A lone leucine stands out among the charged side chains on a helical face of the target, a ribbon-helix-helix CopG domain-containing protein from TACK group archaea. Structures and outcomes alike were computed, with binding judged from modelled complexes rather than measured.

Target sequence: MNAENPKEEEQSDKYVEAKVKIDRELYEALIGIMRSRSLNRIVNEALREYISRMGIPRKESRRYAGGRIIMEYIKEKAKLEGEPLKIDDIAEELESEYGIPKMKTLEIIEKMLKEGLLYQPKPGKVMPT

Starting 85-residue minibinder: MAEEKMRKVFDKMAKEAKSPKAKKLLEKYPDLSPFQQRIHVRIAYKKYFDEISPKTKKEFLQAVKEEYGNNPGFSKLIKKIEKKQ

Backbone model:
Amino acid sequence: MNAENPKEEEQSDKYVEAKVKIDRELYEALIGIMRSRSLNRIVNEALREYISRMGIPRKESRRYAGGRIIMEYIKEKAKLEGEPLKIDDIAEELESEYGIPKMKTLEIIEKMLKEGLLYQPKPGKVMPT
Amino acid sequence: MAEEKMRKVFDKMAKEAKSPKAKKLLEKYPDLSPFQQRIHVRIAYKKYFDEISPKTKKEFLQAVKEEYGNNPGFSKLIKKIEKKQ
Repeated sequence: MNAENPKEEEQSDKYVEAKVKIDRELYEALIGIMRSRSLNRIVNEALREYISRMGIPRKESRRYAGGRIIMEYIKEKAKLEGEPLKIDDIAEELESEYGIPKMKTLEIIEKMLKEGLLYQPKPGKVMPT
Repeated sequence: MAEEKMRKVFDKMAKEAKSPKAKKLLEKYPDLSPFQQRIHVRIAYKKYFDEISPKTKKEFLQAVKEEYGNNPGFSKLIKKIEKKQ
């Protein structure tokens, strides 16, 4: 009796309705998948994946914040620059764009170095392995 | 039309690039994801801004302000570009 069933499942503003146009070929390709999944589910899964690739933190998934966004940023920046990255630049840019404290970025970089996800070709610079 | 201005200014930067590697990198801009484009704008400023013409510098600033002026993560970059002109 203190099990207040989460009324938010029924009365929650968990979802927003939006009107979109879907490319006909994409929609027809989805028909087979929709036998086991609703269009709403498919779209939300695709949007979650897109947001994850964009490095935008999601409020509900703490696992996607901090370390993941830092790793994806480093990987994409290294790919675009084609040379080892200055740690100071990474920390400054992540603070500016995502509000990540510089000490947090340094902590995650150190962890990635320890785990072999990054290496340090020169002092103060890192590169994905 | 802010996206179009950004593409045009990257095309101009590519034409003014001093190396084939720089030219190729700058020409990639339209093929990049929005996440990659935000990174590339920062790279373009850091590595190529001093090498482009004054006219292209002004167009770069205008394009960045139109595309990212409402993004708080770009406010410092925009101020740096304004001071460097």

The binder's third helix lay across this face, with Phe35, Ile39 and Ile43 packing between target Glu72 and Glu81, a stretch that includes that leucine, Leu80. Each variant was compared with the template, the best design up to that point, and its substitutions were dropped unless stated otherwise. All substituted residues belong to the binder.

## Variant 1

This variant had valine in place of Leu32, asparagine in place of Gln36 and arginine in place of Ile43. Leu32 and Ile43 had packed against target Leu80, Ile43 also against Glu81, and Gln36 had hydrogen-bonded to target Glu76. Predicted binding was weaker, and no reliable complex emerged. Shorter side chains and a charge beside Leu80 may each have contributed.

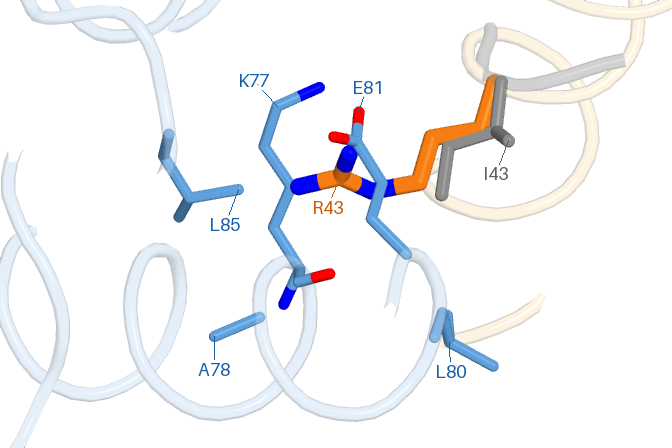
Arginine in place of Ile43, overlaid on the earlier pose near target Leu80 and Glu81, with the old side chain gray, the new orange and target residues blue. These views use one predicted model apiece and draw its polar contacts as dashes; some don't hold up in repeat predictions, and the text doesn't count them.

## Variant 2

Aspartate went in place of Glu66, which had no steady contact, and glutamine in place of Lys76, which had formed a salt bridge with target Glu92. The pair strengthened predicted binding and became the template. Gln76 only grazed target Ser96, but the binder's Gly73 backbone now hydrogen-bonded to that serine and its Phe74 packed against target Glu97. These gains on the fifth helix perhaps outweighed the lost bridge.

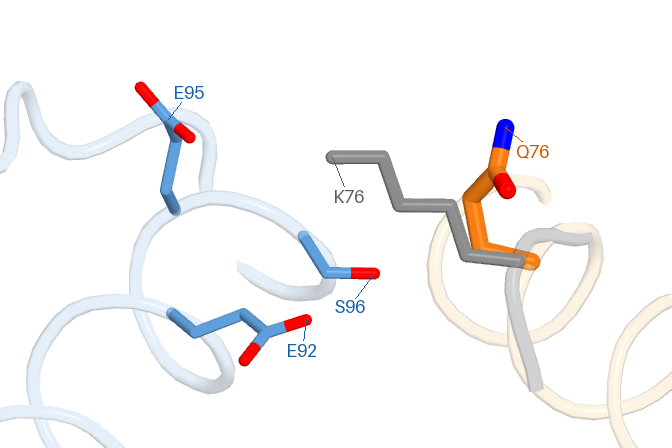
Glutamine in place of Lys76, with target Glu92 and Ser96.

## Variant 3

Isoleucine in place of Phe35 came with leucine in place of Arg42. The phenylalanine had rested on target Ile69, Glu72, Tyr73 and Glu76, while the arginine had packed on Glu93 and paired with Glu97. Predicted binding was much weaker, with no dependable pose. The smaller isoleucine probably covered less surface, and leucine could not form a salt bridge.

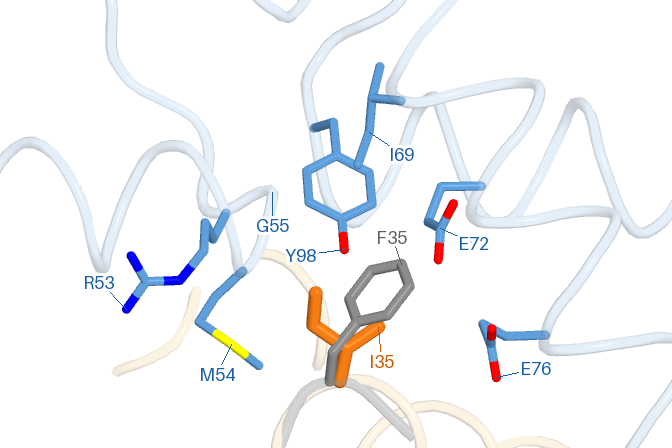
Isoleucine in place of Phe35, overlaid on the earlier pose near target Ile69, Glu72 and Glu76.

## Variant 4

Here tryptophan stood in place of Phe35, methionine in place of Arg38 and leucine in place of Phe74. Phe35 had lain against target Tyr73 and its neighbours, Arg38 had bridged to target Glu97, and Phe74 had packed on that glutamate. Predicted binding weakened sharply, and the binder's placement was uncertain. Changing two partners of Glu97 may have mattered as much as the bulkier ring.

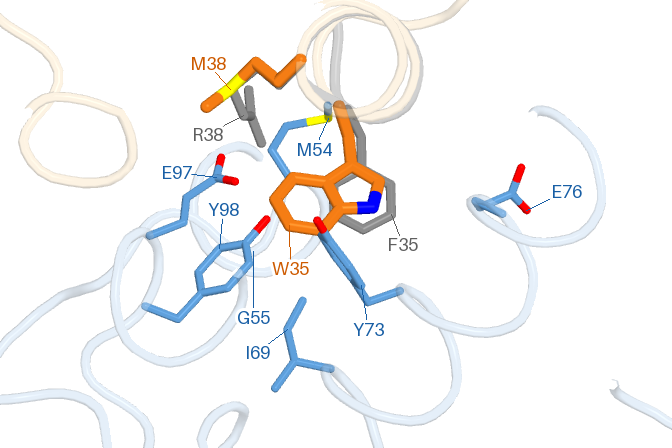
Tryptophan in place of Phe35 and methionine in place of Arg38, overlaid on the earlier pose near target Tyr73 and Glu97.

## Variant 5

Arginine was put in place of Pro34, which had no steady contact, and methionine in place of Phe35, the ring against target Ile69 and Tyr73. The result was weaker predicted binding. Met35 kept target Glu72, Tyr73 and Glu76 but lost Ile69, and Arg34 found no partner. Binder Arg38 gained a hydrogen bond to target Tyr98, while Lys47 and Phe74 lost packing contacts. Flexible methionine seemed only a partial substitute for the ring.

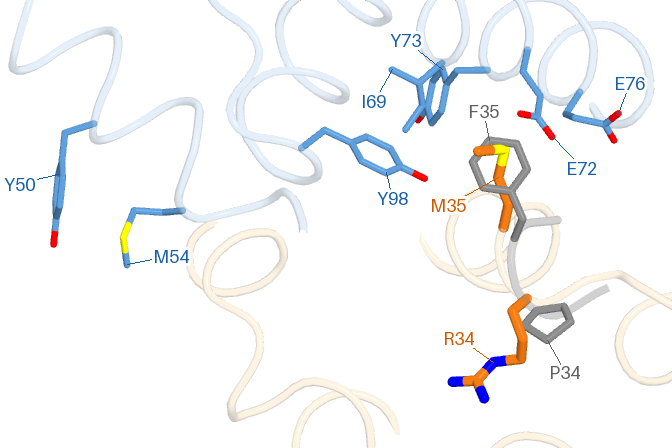
Methionine in place of Phe35 and arginine in place of Pro34, with target Met54, Ile69 and Tyr73.

## Variant 6

Glutamate in place of Phe35, which had packed on target Glu72 through Glu76 at one helical face, accompanied proline in place of Gly73, whose backbone had bonded to target Ser96. Predicted binding was far weaker, and no credible pose was found. Glutamate would face like charges, while proline restricts the backbone and lacks an amide hydrogen.

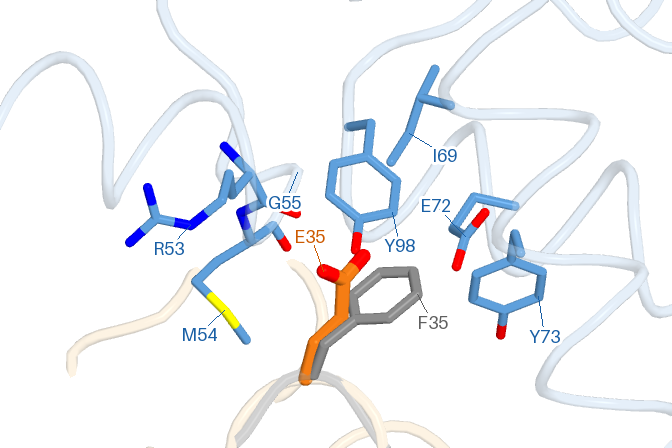
Glutamate in place of Phe35, overlaid on the earlier pose near target Ile69, Glu72 and Tyr73.

## Variant 7

This variant carried lysine in place of Pro34, which lacked a steady partner, and glutamate in place of Arg42, which had met target Glu93 and Glu97. A large drop in predicted binding followed, leaving no reliable complex. The reversed charge was likely repelled by those glutamates.

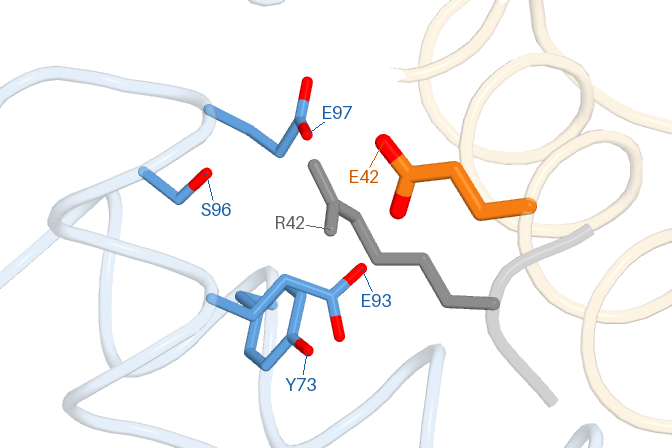
Glutamate in place of Arg42, with target Glu93 and Glu97.

## Variant 8

Phenylalanine went in place of Lys47 and glutamine in place of Lys80. The first lysine had packed on target Glu81 and bridged to Glu83, and the second had bridged to target Glu92. Predicted binding was much weaker, with the pose unresolved. Neutral side chains presumably could not replace these charge pairs.

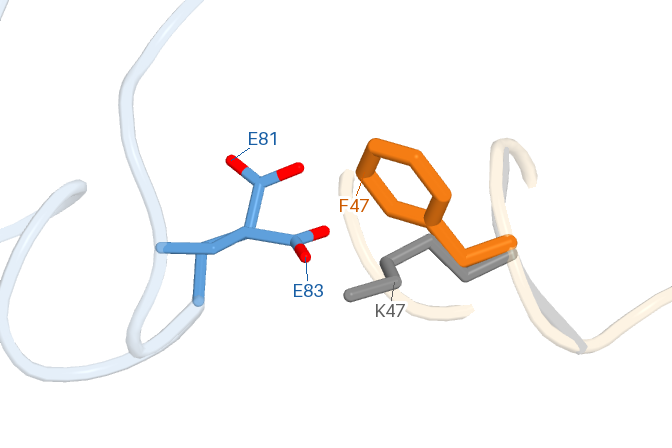
Phenylalanine in place of Lys47, overlaid on the earlier pose near target Glu81 and Glu83.

## Variant 9

The substitutions were arginine in place of Leu25, serine in place of Gln36 and tyrosine in place of Arg42. The old residues had, respectively, brushed target Leu80 and Glu81, hydrogen-bonded to Glu76 and paired with Glu97. Predicted binding fell steeply, and no trustworthy pose remained. Serine was probably too short to reach Glu76, and tyrosine offered Glu97 no positive charge.

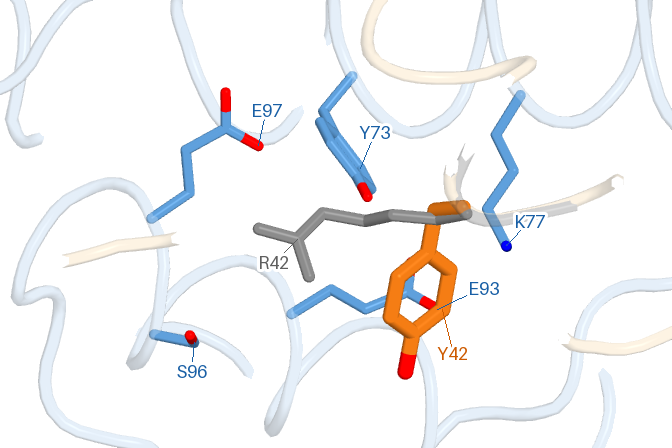
Tyrosine in place of Arg42, overlaid on the earlier pose near target Tyr73, Glu93 and Glu97.

## Variant 10

Proline in place of Leu25, a light contact for target Leu80 and Glu81, was joined by asparagine in place of Lys47, the partner of target Glu83. The pair greatly weakened predicted binding and gave no dependable complex. Proline may have disrupted the second helix, and asparagine lacked lysine's reach and charge.

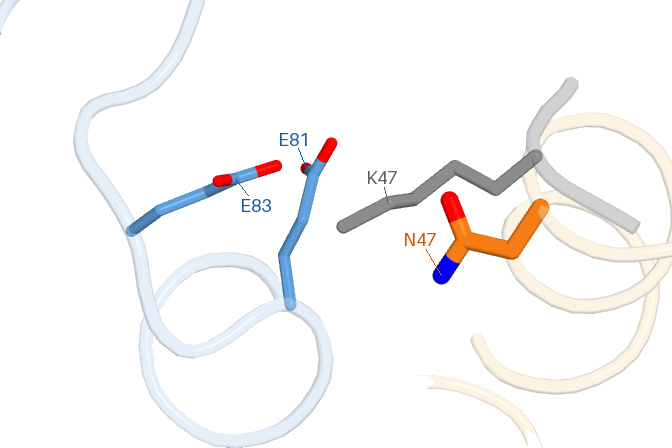
Asparagine in place of Lys47, overlaid on the earlier pose near target Glu81 and Glu83.

## Variant 11

Alanine stood in place of Lys8, arginine in place of Lys28 and leucine in place of His40. Neither lysine had a steady contact, and His40 had only brushed target Leu80. Predicted binding was much stronger, and this became the template. Arg28 and Leu40 merely grazed Leu80, but the binder shifted: its Leu25 packed on Leu80, its Lys21 hydrogen-bonded to the target Glu81 backbone, and its Lys47 traded packing on Glu81 for a salt bridge. The gain seemed to come from this repositioning and could not be assigned to one substitution.

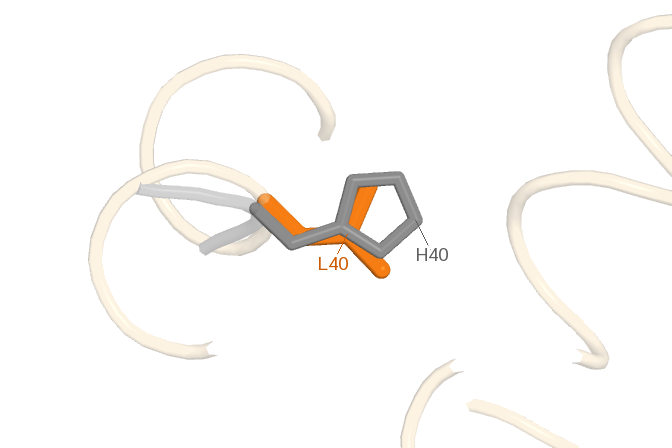
Leucine in place of His40, with the old binder laid onto the new pose and no target residue close enough to draw.

## Variant 12

Isoleucine was put in place of Arg7, which had no steady contact, and valine in place of Ile43, which had packed on target Leu80 and Glu81. Predicted binding was far weaker. Val43 kept only Glu81, the pose moved, and binder Lys21 and Lys47 lost their polar links to that glutamate. Valine was probably too short to cover Leu80.

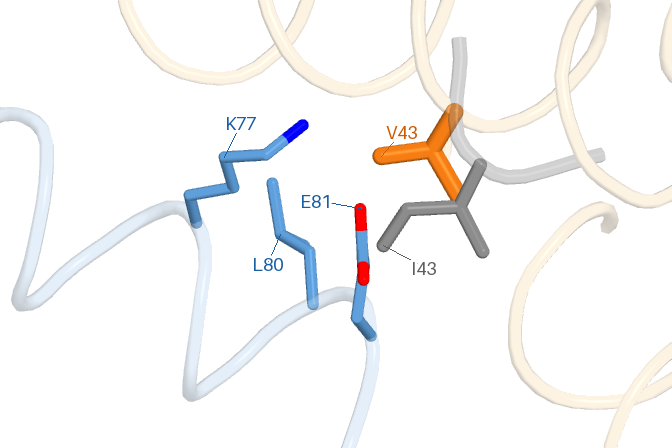
Valine in place of Ile43, with target Lys77, Leu80 and Glu81.

## Variant 13

Lysine in place of Arg7, again without a steady partner, came with aspartate in place of Asn71, which had grazed target Arg53. Predicted binding weakened greatly. Neither new residue held a contact, and in a shifted pose binder Arg38 gained packing on target Glu97 while Phe74 lost it. The contacts did not explain so large a loss.

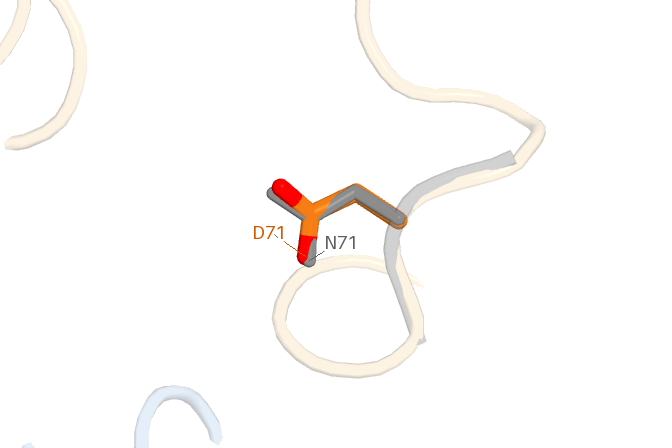
Aspartate in place of Asn71, with the old binder laid onto the new pose and no target residue within drawing range.

## Variant 14

This variant had alanine in place of Leu25 and tyrosine in place of Ile43, both of which had packed on target Leu80. The outcome was much weaker predicted binding. Ala25 hardly reached Leu80, although Tyr43 packed on target Lys77, Leu80 and Glu81 and hydrogen-bonded to the Leu80 backbone. The binder moved, its Leu32 leaving Leu80, its Arg38 losing the bridge to Glu97, and its Arg28 pairing with target Glu76 but nearing the like-charged Lys79. The larger ring may have displaced the helix.

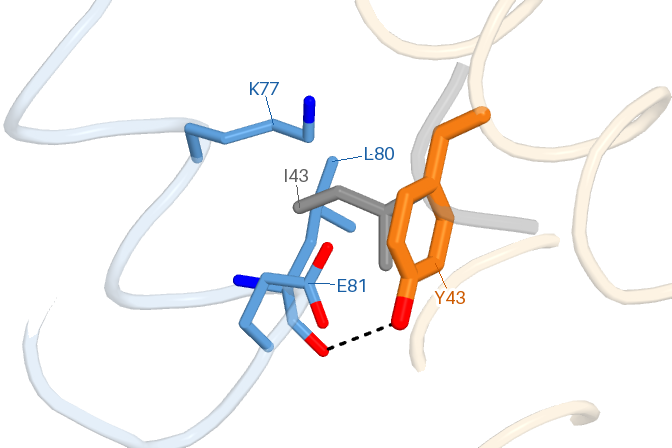
Tyrosine in place of Ile43, with target Lys77, Leu80 and Glu81.

## Variant 15

Glutamine went in place of Asp31, which had no steady contact, and methionine in place of Arg38, which had bridged to target Glu49 and Glu97. Predicted binding dropped markedly. Neither new residue engaged the target, and as the pose shifted, binder Arg42, Phe74 and Lys80 lost contacts with target Glu93, Glu97 and Glu92, respectively. The arginine's charge had probably helped anchor this side.

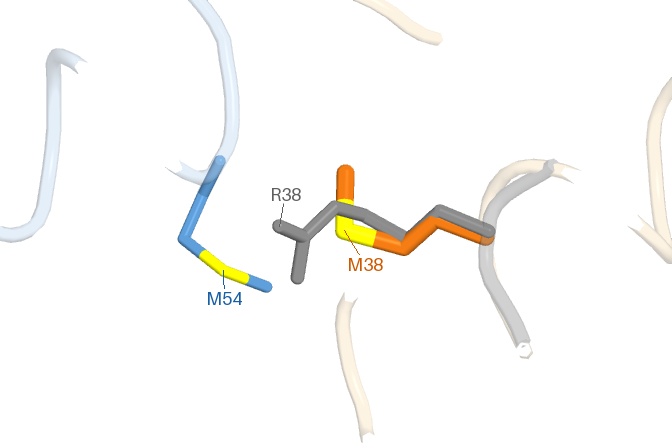
Methionine in place of Arg38, with the old binder laid onto the new pose near target Met54.

## Variant 16

Serine in place of Met1 was combined with isoleucine in place of Val41, neither old residue having a steady contact. Predicted binding was stronger, making this the template. The new residues also stayed off the target, but the pose shifted and binder Gln76 hydrogen-bonded to target Ser96. The effect was presumably indirect, perhaps through the binder's own packing.

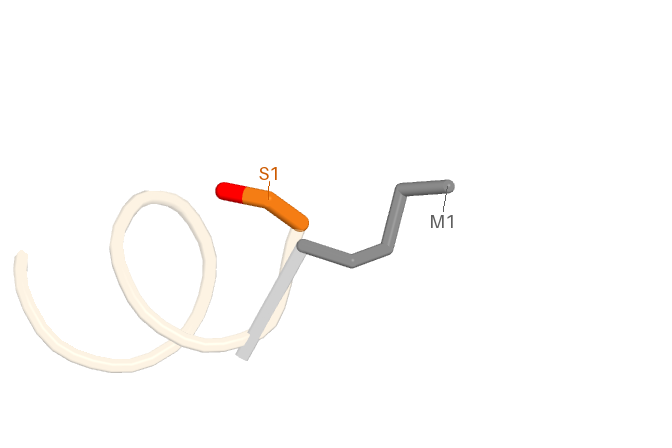
Serine in place of Met1, with the old binder laid onto the new pose and no target residue near enough to draw.

## Variant 17

Lysine stood in place of Ala8, glutamate in place of Asp11 and phenylalanine in place of Tyr45, none of which had steadily touched the target. Together they weakened predicted binding. The new residues made no steady contacts either. Binder Arg42 took over the hydrogen bond to target Ser96 from Gln76, and Phe74 left target Glu97, suggesting a loosened fifth helix.

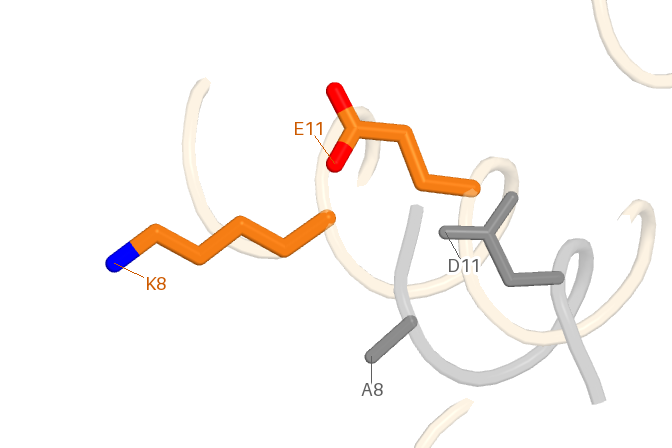
Lysine in place of Ala8 and glutamate in place of Asp11, with no target residue close enough to draw.

## Variant 18

Phenylalanine in place of Leu32 accompanied leucine in place of Ile43. Both old residues had packed on target Leu80, and Ile43 also on Glu81. Predicted binding was far weaker. The new side chains kept those partners, yet binder Lys47 lost its bridge to target Glu81, Phe74 its packing on Glu97 and Gln76 its bond to Ser96. Shape around Leu80 apparently mattered beyond hydrophobicity.

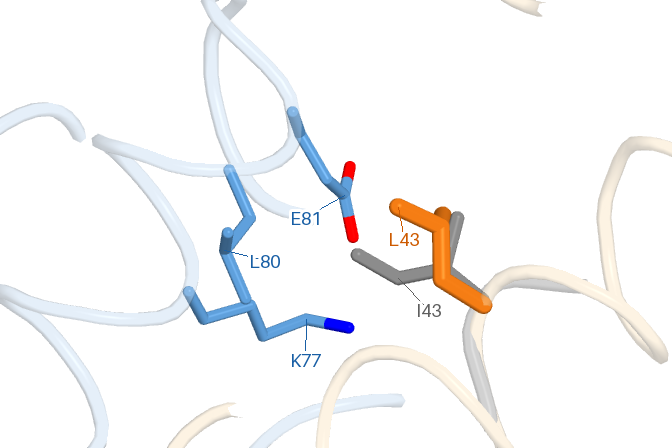
Leucine in place of Ile43, with target Lys77, Leu80 and Glu81.

## Overall design and target preferences

Variant 16 was the best design, with a confidently modelled interface and much stronger predicted binding than the start. It carried Ser1, Ala8, Arg28, Leu40, Ile41, Asp66 and Gln76.

Final sequence: SAEEKMRAVFDKMAKEAKSPKAKKLLERYPDLSPFQQRILIRIAYKKYFDEISPKTKKEFLQAVKDEYGNNPGFSQLIKKIEKKQ

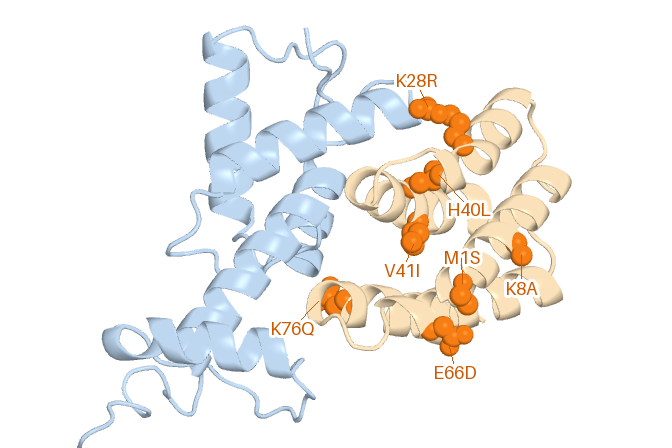
The final complex, with the target pale blue, the binder pale orange and side chains that differ from the start as orange spheres.

The predictions favored aliphatic binder residues around target Leu80, namely Leu25, Leu32, Ile39 and Ile43, beside a phenylalanine at binder position 35 against target Tyr73. Around this core they favored positive side chains facing the target's acids: Arg38 and Arg42 at Glu97, Lys46 at Asp89, Lys21 and Lys47 near Glu81 and Glu83, and Lys80 at Glu92. Binder Gln36 and Gln76 supplied hydrogen bonds to target Glu76 and Ser96, and binder Phe74 packed on Glu97.

Substitutions always came in groups, so individual assignments remained inferences. With that limit, the predictions argued against resizing or reshaping binder positions 35 and 43, removing the positive charge at 38, 42 or 47, and introducing acids or helix-disrupting prolines at the interface. They favored leaving the central contacts intact and varying peripheral positions, although those too could weaken predicted binding.